A minibinder against bacterial thioredoxin

The target is a bacterial thioredoxin: MSAFVKHISDADFKDVVINSDKPVLVDFWAEWCGPCRAIAPVLDELAEEMADDIQVVKVNVDDNQAVAGAMRIRSIPTLIVFKNGKAVANHSGAVGMAQLKNFVAQAI

The starting binder is an 84-residue miniprotein: DVKEILRKILEKREIPFDIAKYLAEEYGSDDEELKEEMIEDFYDRMEEELEEYLEDGGSLEDFLDNLGKYVSKVYKQIKKKYFQ

Computed backbone of the complex, before any changes:
């Protein structure tokens, strides 16, 4: 488990994501989702490279249905960037490192 | 047909396939018949959830806006049925 990626729950979401002082990249995922597992190493690498600029968190949708419902997650993986408590960008589907860096850079 | 719409969405996103493959691999099975059985059972259970939701006065659009909730529920039922 990456020291730079935090797994959070319904209970933690407000404090960790909404009340964060820096942008947060949220990955909505599940264990059964092959593409979700495929992007995990890419997210780990991004989290370390951009640790000063963004916090990466993961929300397991099977264990945290309240947040997934509130965000109206229709498919996984879904990546959402939150900035100042507000969802400012989203992406559905798997990503490579270059696409992920561009997605994050444009959102923050 | 709302059930057909639901099936096409689930199929396009490969959700039943991903779930069946994941569970078979997690529990050490290469049984293709078991995977196909789980896939059809997943579709059947999802259609039952949609049918109940509509009977309670819900709409297809609202069901789809909360699709992840229903997928998660049915995934847990499938896991329990086949590997408990």
């Amino acid at each position: 488990m990456s020291a730079f990626v935090k797994h959070i729950s319904d209970a933690d979401f407000k404090d960790v994501v909404i009340n964060s002082d820096k942008p947060v990249l949220v990955d909505f995922w599940a264990e059964w989702c092959g593409p979700c597992r495929a992007i995990a190493p890419v997210l780990d690498e991004l989290a370390e490279e951009m640790a000063d600029d963004i916090q990466v968190v993961k929300v397991n949708v099977d264990d945290n249905q309240a947040v997934a419902g509130a965000m109206r997650i229709r498919s996984i993986p879904t990546l959402i960037v939150f900035k100042n408590g507000k969802a400012v960008a989203n992406h559905s589907g798997a990503v490579g490192m270059a696409q992920l860096k561009n997605f994050v850079a444009q959102a923050i | 047909d709302v059930k057909e719409i639901l099936r096409k969405i689930l199929e396009k996103r490969e959700i039943p396939f991903d779930i069946a493959k994941y569970l078979a691999e997690e529990y050490g099975s290469d049984d293709e018949e078991l995977k196909e059985e789980m896939i059809e059972d997943f579709y059947d259970r999802m259609e039952e959830e949609l049918e109940e939701y509509l009977e309670d006065g819900g709409s297809l659009e609202d069901f789809l806006d909360n699709l992840g909730k229903y997928v998660s529920k049915v995934y847990k039922q499938i896991k329990k049925k086949y590997f408990q």

All structures and binding effects described here are model predictions, and experiments might show something different.

The first variant changes binder Tyr22 to Val in helix 2 and Leu64 to Met in helix 4. Tyr22 lies against target Glu31 and Trp32 and hydrogen-bonds to the glutamate, while Leu64 grazes target Arg74. The variant scores below the starting design, which remains the running best. No reliable bound arrangement emerges, so the new contacts are unknown. Valine may be too short to cover the surface that the tyrosine ring does.

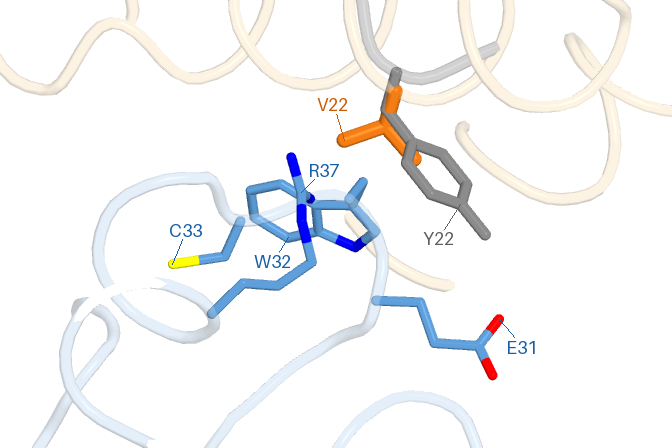
Tyr22 to Val, overlaid on the earlier pose near target Glu31 and Trp32, with the old side chain gray, the new one orange and target residues blue. Dashes in these pictures mark polar contacts in a single prediction; the text follows the consensus of the predictions, so the two can differ.

In helix 4, binder Asp62 to Gln is paired with Asp65 to Tyr. The first aspartate just reaches target Arg72, and the second forms salt bridges with target Arg72 and Arg74. Predicted affinity falls, and the binder cannot be placed with confidence. Removing two negative charges beside two arginines plausibly costs electrostatic attraction.

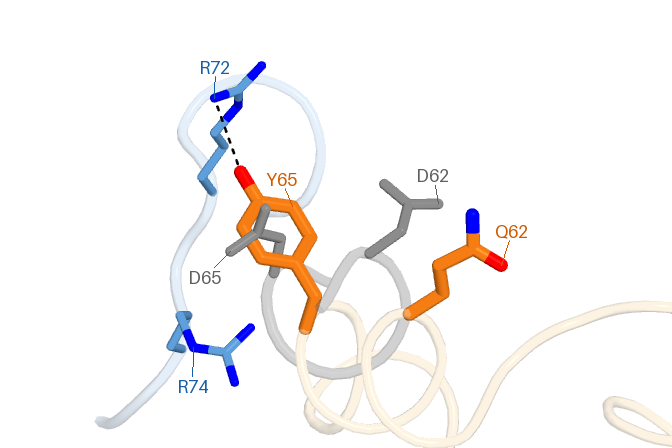
Binder Asp62 to Gln and Asp65 to Tyr, with target Arg72 and Arg74.

The next variant combines Arg13 to Pro in helix 1 with Ile19 to Glu in helix 2. Binder Arg13 hydrogen-bonds to the backbone of target Arg74 and rests on Ser75, and binder Ile19 lies against target Trp32. The variant ranks far lower, with no dependable pose. Either substitution could be responsible: proline cannot donate the hydrogen bond, and glutamate puts a charge where a hydrocarbon met the indole ring.

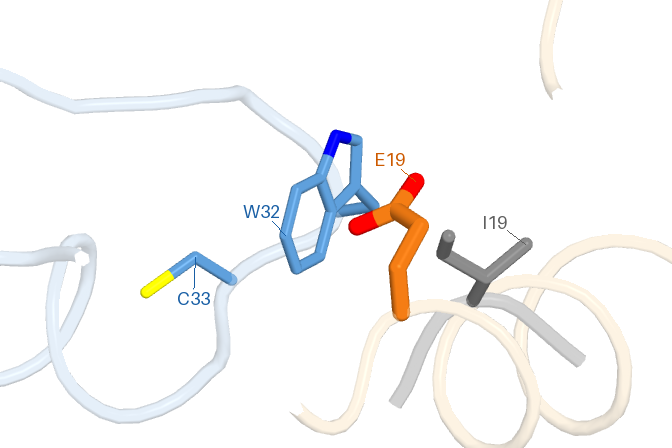
Ile19 to Glu, overlaid on the earlier pose beside target Trp32 and Cys33.

Binder Arg13 to Gln comes with Tyr75 to Met in helix 4. The arginine bonds to the target backbone as just described, and the tyrosine touches target Trp32 and Asp62. Predicted affinity rises sharply, and this variant becomes the running best. Gln13 keeps both of the arginine's contacts, while Met75 keeps only target Trp32. Elsewhere, the backbone of binder Glu61 bonds to target Arg74, binder Leu64 settles against that arginine, and binder Lys69 meets target Gln65. Hydrogen bonds to target Glu31 and Asp62 and the salt bridge to target Arg72 are lost. Glutamine may help by making the backbone bond without bringing positive charge near the target's arginines, though its share cannot be separated from methionine's.

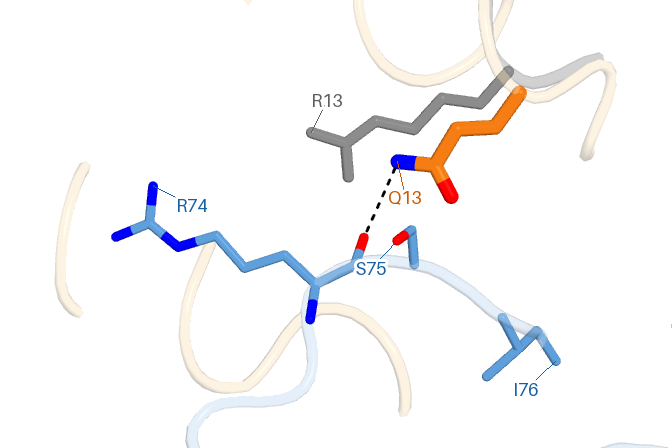
Arg13 to Gln, with target Arg74, Ser75 and Ile76.

On this new background, helix 2 receives Asp18 to Arg and Ile19 to Glu. Binder Asp18 lightly brushes the target from Trp32 to Pro35, and binder Ile19 sits on Trp32. The variant is far inferior by the score, and its placement is uncertain. Both variants containing Glu19 fare badly, which suggests that charge is unwelcome against the tryptophan there, although the charge reversal at position 18 may also contribute.

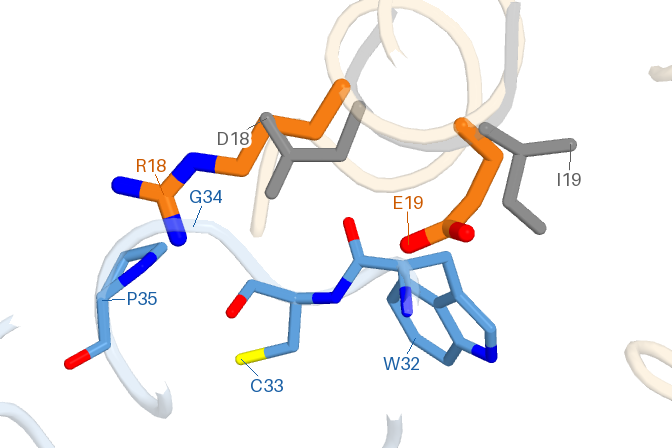
Asp18 to Arg and Ile19 to Glu, overlaid on the earlier pose along target Trp32 to Pro35.

Another variant makes Asn66 to His and Ser72 to Gln in helix 4. Both original residues make only glancing contact, the asparagine with target Gly69 and the serine with target Asp62 and Gln65. It scores below the running best. His66 stays peripheral, while Gln72 rests on target Asp62 and hydrogen-bonds to its backbone and to target Gln65. Binder Asp65 also regains its salt bridge to target Arg72. These added contacts do not explain the decline.

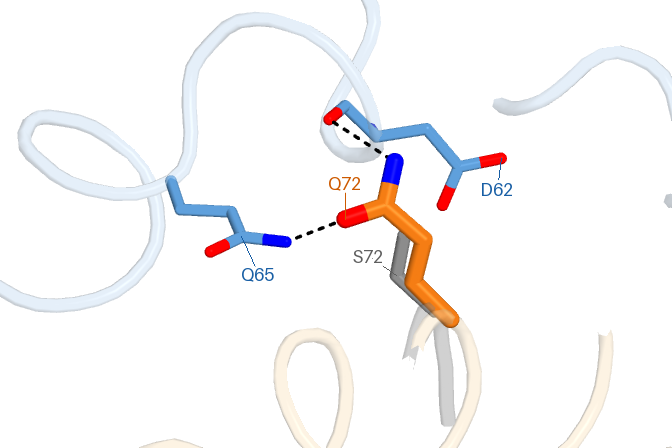
Ser72 to Gln, with target Asp62 and Gln65.

In the same helix, Leu64 to Val and Lys69 to Gly alter side chains that lie against target Arg74 and Gln65, respectively. Predicted affinity falls steeply. Val64 still meets the arginine, but Gly69 hardly reaches the glutamine, and the backbone of binder Glu61 loses its bond to target Arg74. Both new residues are poorer helix formers than those they replace, so a less stable helix may compound the lost contacts.

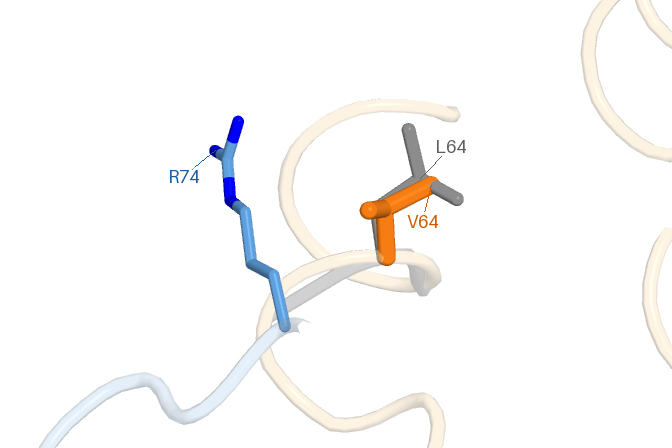
Leu64 to Val, with target Arg74.

Next come Gln13 to His and, in helix 4, Val71 to Ile. Binder Gln13 bonds to the backbone of target Arg74 and touches Ser75, while binder Val71 contacts target Trp32. This pair ranks far lower than the running best. His13 stays against the serine but loses the hydrogen bond, Ile71 still meets the tryptophan, and binder Lys69 leaves target Gln65. The rigid imidazole may be unable to place a donor where flexible glutamine or arginine can.

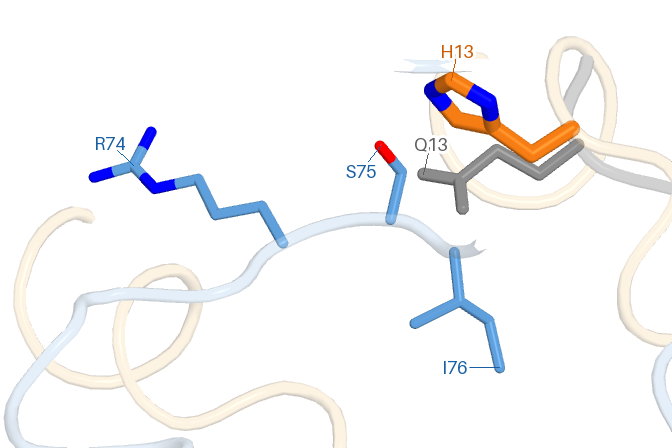
Gln13 to His, with target Arg74, Ser75 and Ile76.

Phe17 to Glu in helix 2 and Gly68 to Phe in helix 4 change two binder residues that have no consistent contact with the target. The variant scores far above the running best and replaces it. Glu17 remains out of contact, but Phe68 nestles among target Trp32, Val61, Ile73, Arg74, Ser75 and Ile76. New hydrogen bonds join binder Gln13 to the backbone of target Ile76, binder Asp18 to the backbone of target Gly34, and binder Ser72 to target Asp62. The ring appears to fill a largely hydrophobic hollow that glycine left empty. That is a plausible source of the gain, though an indirect effect of Glu17 cannot be excluded.

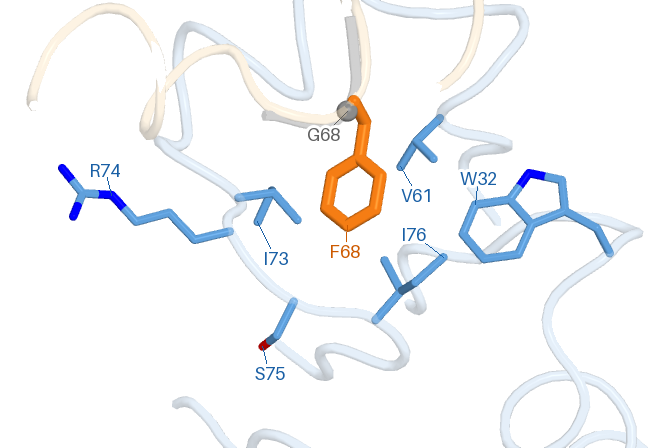
Gly68 to Phe, with target Trp32, Val61 and Ile73 to Ile76.

With both substitutions carried forward, Gln13 to Tyr is combined with Phe68 to Trp. The binder's glutamine bonds to the backbone of target Arg74 and Ile76, and its phenylalanine occupies the hollow. By the score, the result is far inferior. Tyr13 touches target Arg74 and Ser75 but makes neither bond. Trp68 keeps the same neighbours and adds a bond to the backbone of target Ile73. Contacts around the target's arginines rearrange, and binder Asp18 loses its bond to target Gly34. The larger rings may push the binder out of register with the target backbone.

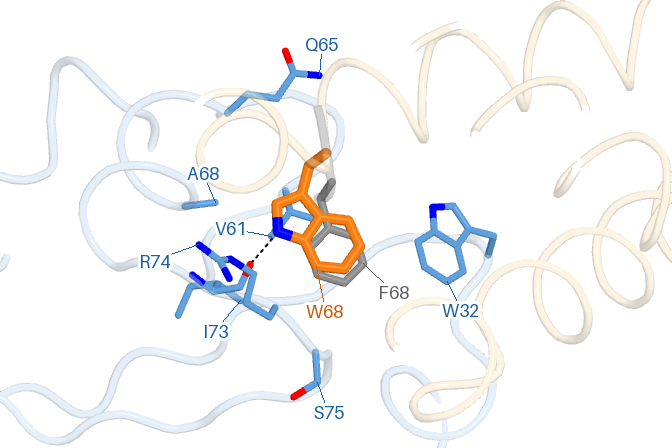
Phe68 to Trp, with target residues including Trp32, Val61, Ile73 and Arg74.

Phe68 to Leu and Val71 to Ile change the binder residue in the hollow and its neighbour on target Trp32. Predicted affinity falls. Leu68 reaches only target Val61, Ile73 and Ile76, while Ile71 stays on the tryptophan. Binder Ser72 gains a hydrogen bond to target Gln65, but binder Gln13 loses both bonds to the target backbone. Leucine is suitably nonpolar but probably fills the hollow less well than a flat ring.

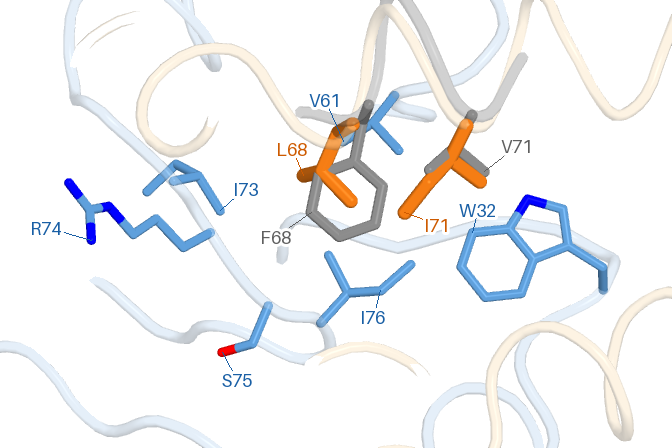
Phe68 to Leu and Val71 to Ile, with target Trp32, Val61 and Ile73 to Ile76.

The following variant carries Ile15 to Arg in helix 2 and Phe68 to Tyr. Both original side chains touch target Trp32, the phenylalanine from within the hollow. It scores far below the running best. Tyr68 keeps the ring's contacts, and Arg15 stays on the tryptophan while bonding to the backbone of target Ile76. Binder Gln13 loses its own bond to that backbone, and the bonds to target Gly34 and Asp62 also disappear. Arginine may compete with the glutamine, and burying a tyrosine hydroxyl may carry a desolvation cost.

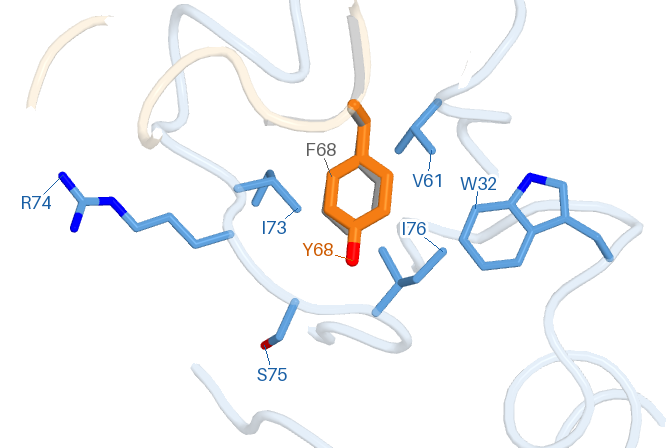
Phe68 to Tyr, with target Trp32, Val61 and Ile73 to Ile76.

Asp65 to Gly and Leu67 to Glu both lie in helix 4. Binder Asp65 leans on target Arg72 and forms a salt bridge with target Arg74, which binder Leu67 also contacts. The variant ranks much lower. Neither new residue does more than graze the target. The backbone of binder Glu61 gains a bond to target Arg72, but binder Gln13 and Asp18 lose their bonds to target Ile76 and Gly34, respectively. An acid at position 67 apparently cannot stand in for the lost salt bridge and nonpolar contact, and glycine may loosen the helix.

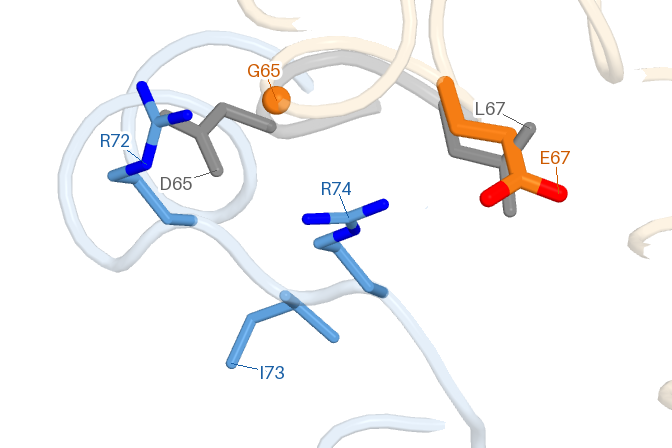
Asp65 to Gly and Leu67 to Glu, with target Arg72, Ile73 and Arg74.

Ile19 to Leu and Asp65 to Glu alter a binder residue on target Trp32 and the acid paired with target Arg74. There is a large fall in predicted affinity. Leu19 scarcely meets the tryptophan, and Glu65 forms its salt bridge with target Arg72 instead. Since both substitutions preserve chemical class, side-chain shape and length seem to matter at one or both positions.

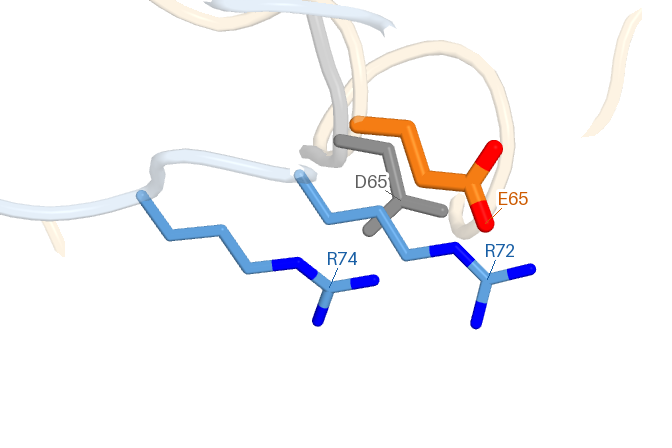
Asp65 to Glu, with target Arg72 and Arg74.

Phe68 to Leu is then paired with Val71 to Ala, again changing the binder's ring in the hollow and its valine on target Trp32. The variant is inferior by the score. Leu68 retains the ring's neighbours except target Ser75, Ala71 has no lasting contact, and the bonds to the backbone of target Ile76 and Gly34 are lost. Two smaller side chains probably leave the tryptophan less snugly enclosed.

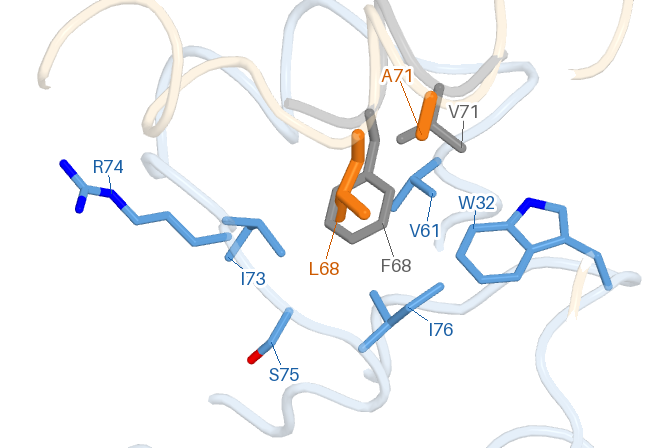
Phe68 to Leu and Val71 to Ala, with target Trp32, Val61 and Ile73 to Ile76.

Asp18 to Glu is combined with Asn66 to Asp. Binder Asp18 touches target Trp32 and bonds to the backbone of Gly34, while binder Asn66 skims target Gly69. The variant ranks about level with the running best, which is kept. Both new residues reproduce the old contacts, suggesting that either acid can serve at position 18 and that position 66 tolerates this small change at the rim.

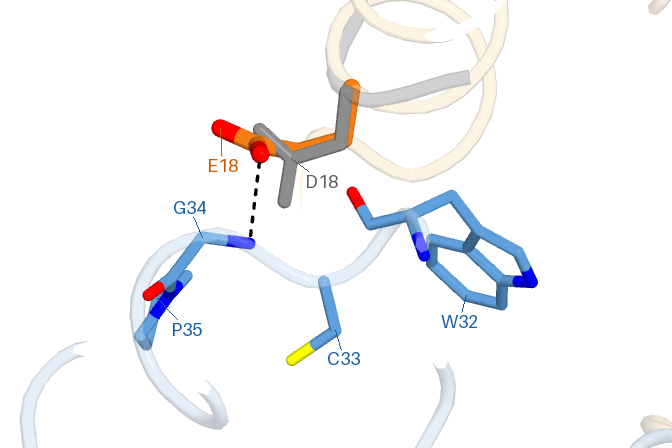
Asp18 to Glu, with target Trp32, Cys33, Gly34 and Pro35.

The best design overall carries Arg13 to Gln, Phe17 to Glu, Gly68 to Phe and Tyr75 to Met. It scores far above the starting design, and its interface is predicted with confidence.

Its sequence is: DVKEILRKILEKQEIPEDIAKYLAEEYGSDDEELKEEMIEDFYDRMEEELEEYLEDGGSLEDFLDNLFKYVSKVMKQIKKKYFQ

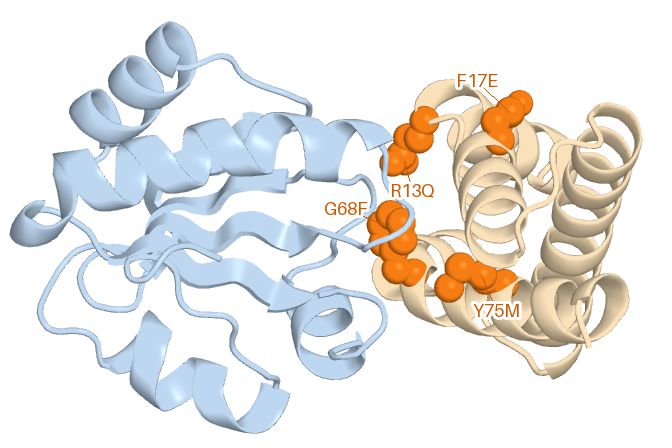
The whole final complex, with the target pale blue, the binder pale orange and the side chains that differ from the start as orange spheres.

The predictions favor a binder that surrounds target Trp32 with nonpolar side chains and fills the adjacent hollow lined by target Val61, Ile73 and Ile76. Because substitutions come in pairs, each positional preference is an inference. Phenylalanine at binder position 68 suits the hollow, with Ile15, Ile19, Tyr22, Val71 and Met75 gathered around the tryptophan. Two polar binder positions hold the target backbone: glutamine at 13 for target Arg74 and Ile76, and aspartate or glutamate at 18 for target Gly34. Target Arg74 is best met by both charge and nonpolar contact, from binder Glu61 and Asp65 and from Leu64 and Leu67. Binder Lys69 and Ser72 add contacts with target Gln65 and Asp62.

The predictions disfavor charge at binder positions 15 and 19, a cyclic side chain at 13, a smaller, bulkier or more polar replacement for Phe68, removal or lengthening of Asp65, and new glycines in helix 4. They also give little reason to pursue extra hydrogen bonds for their own sake, especially when existing bonds to the target backbone are lost in exchange.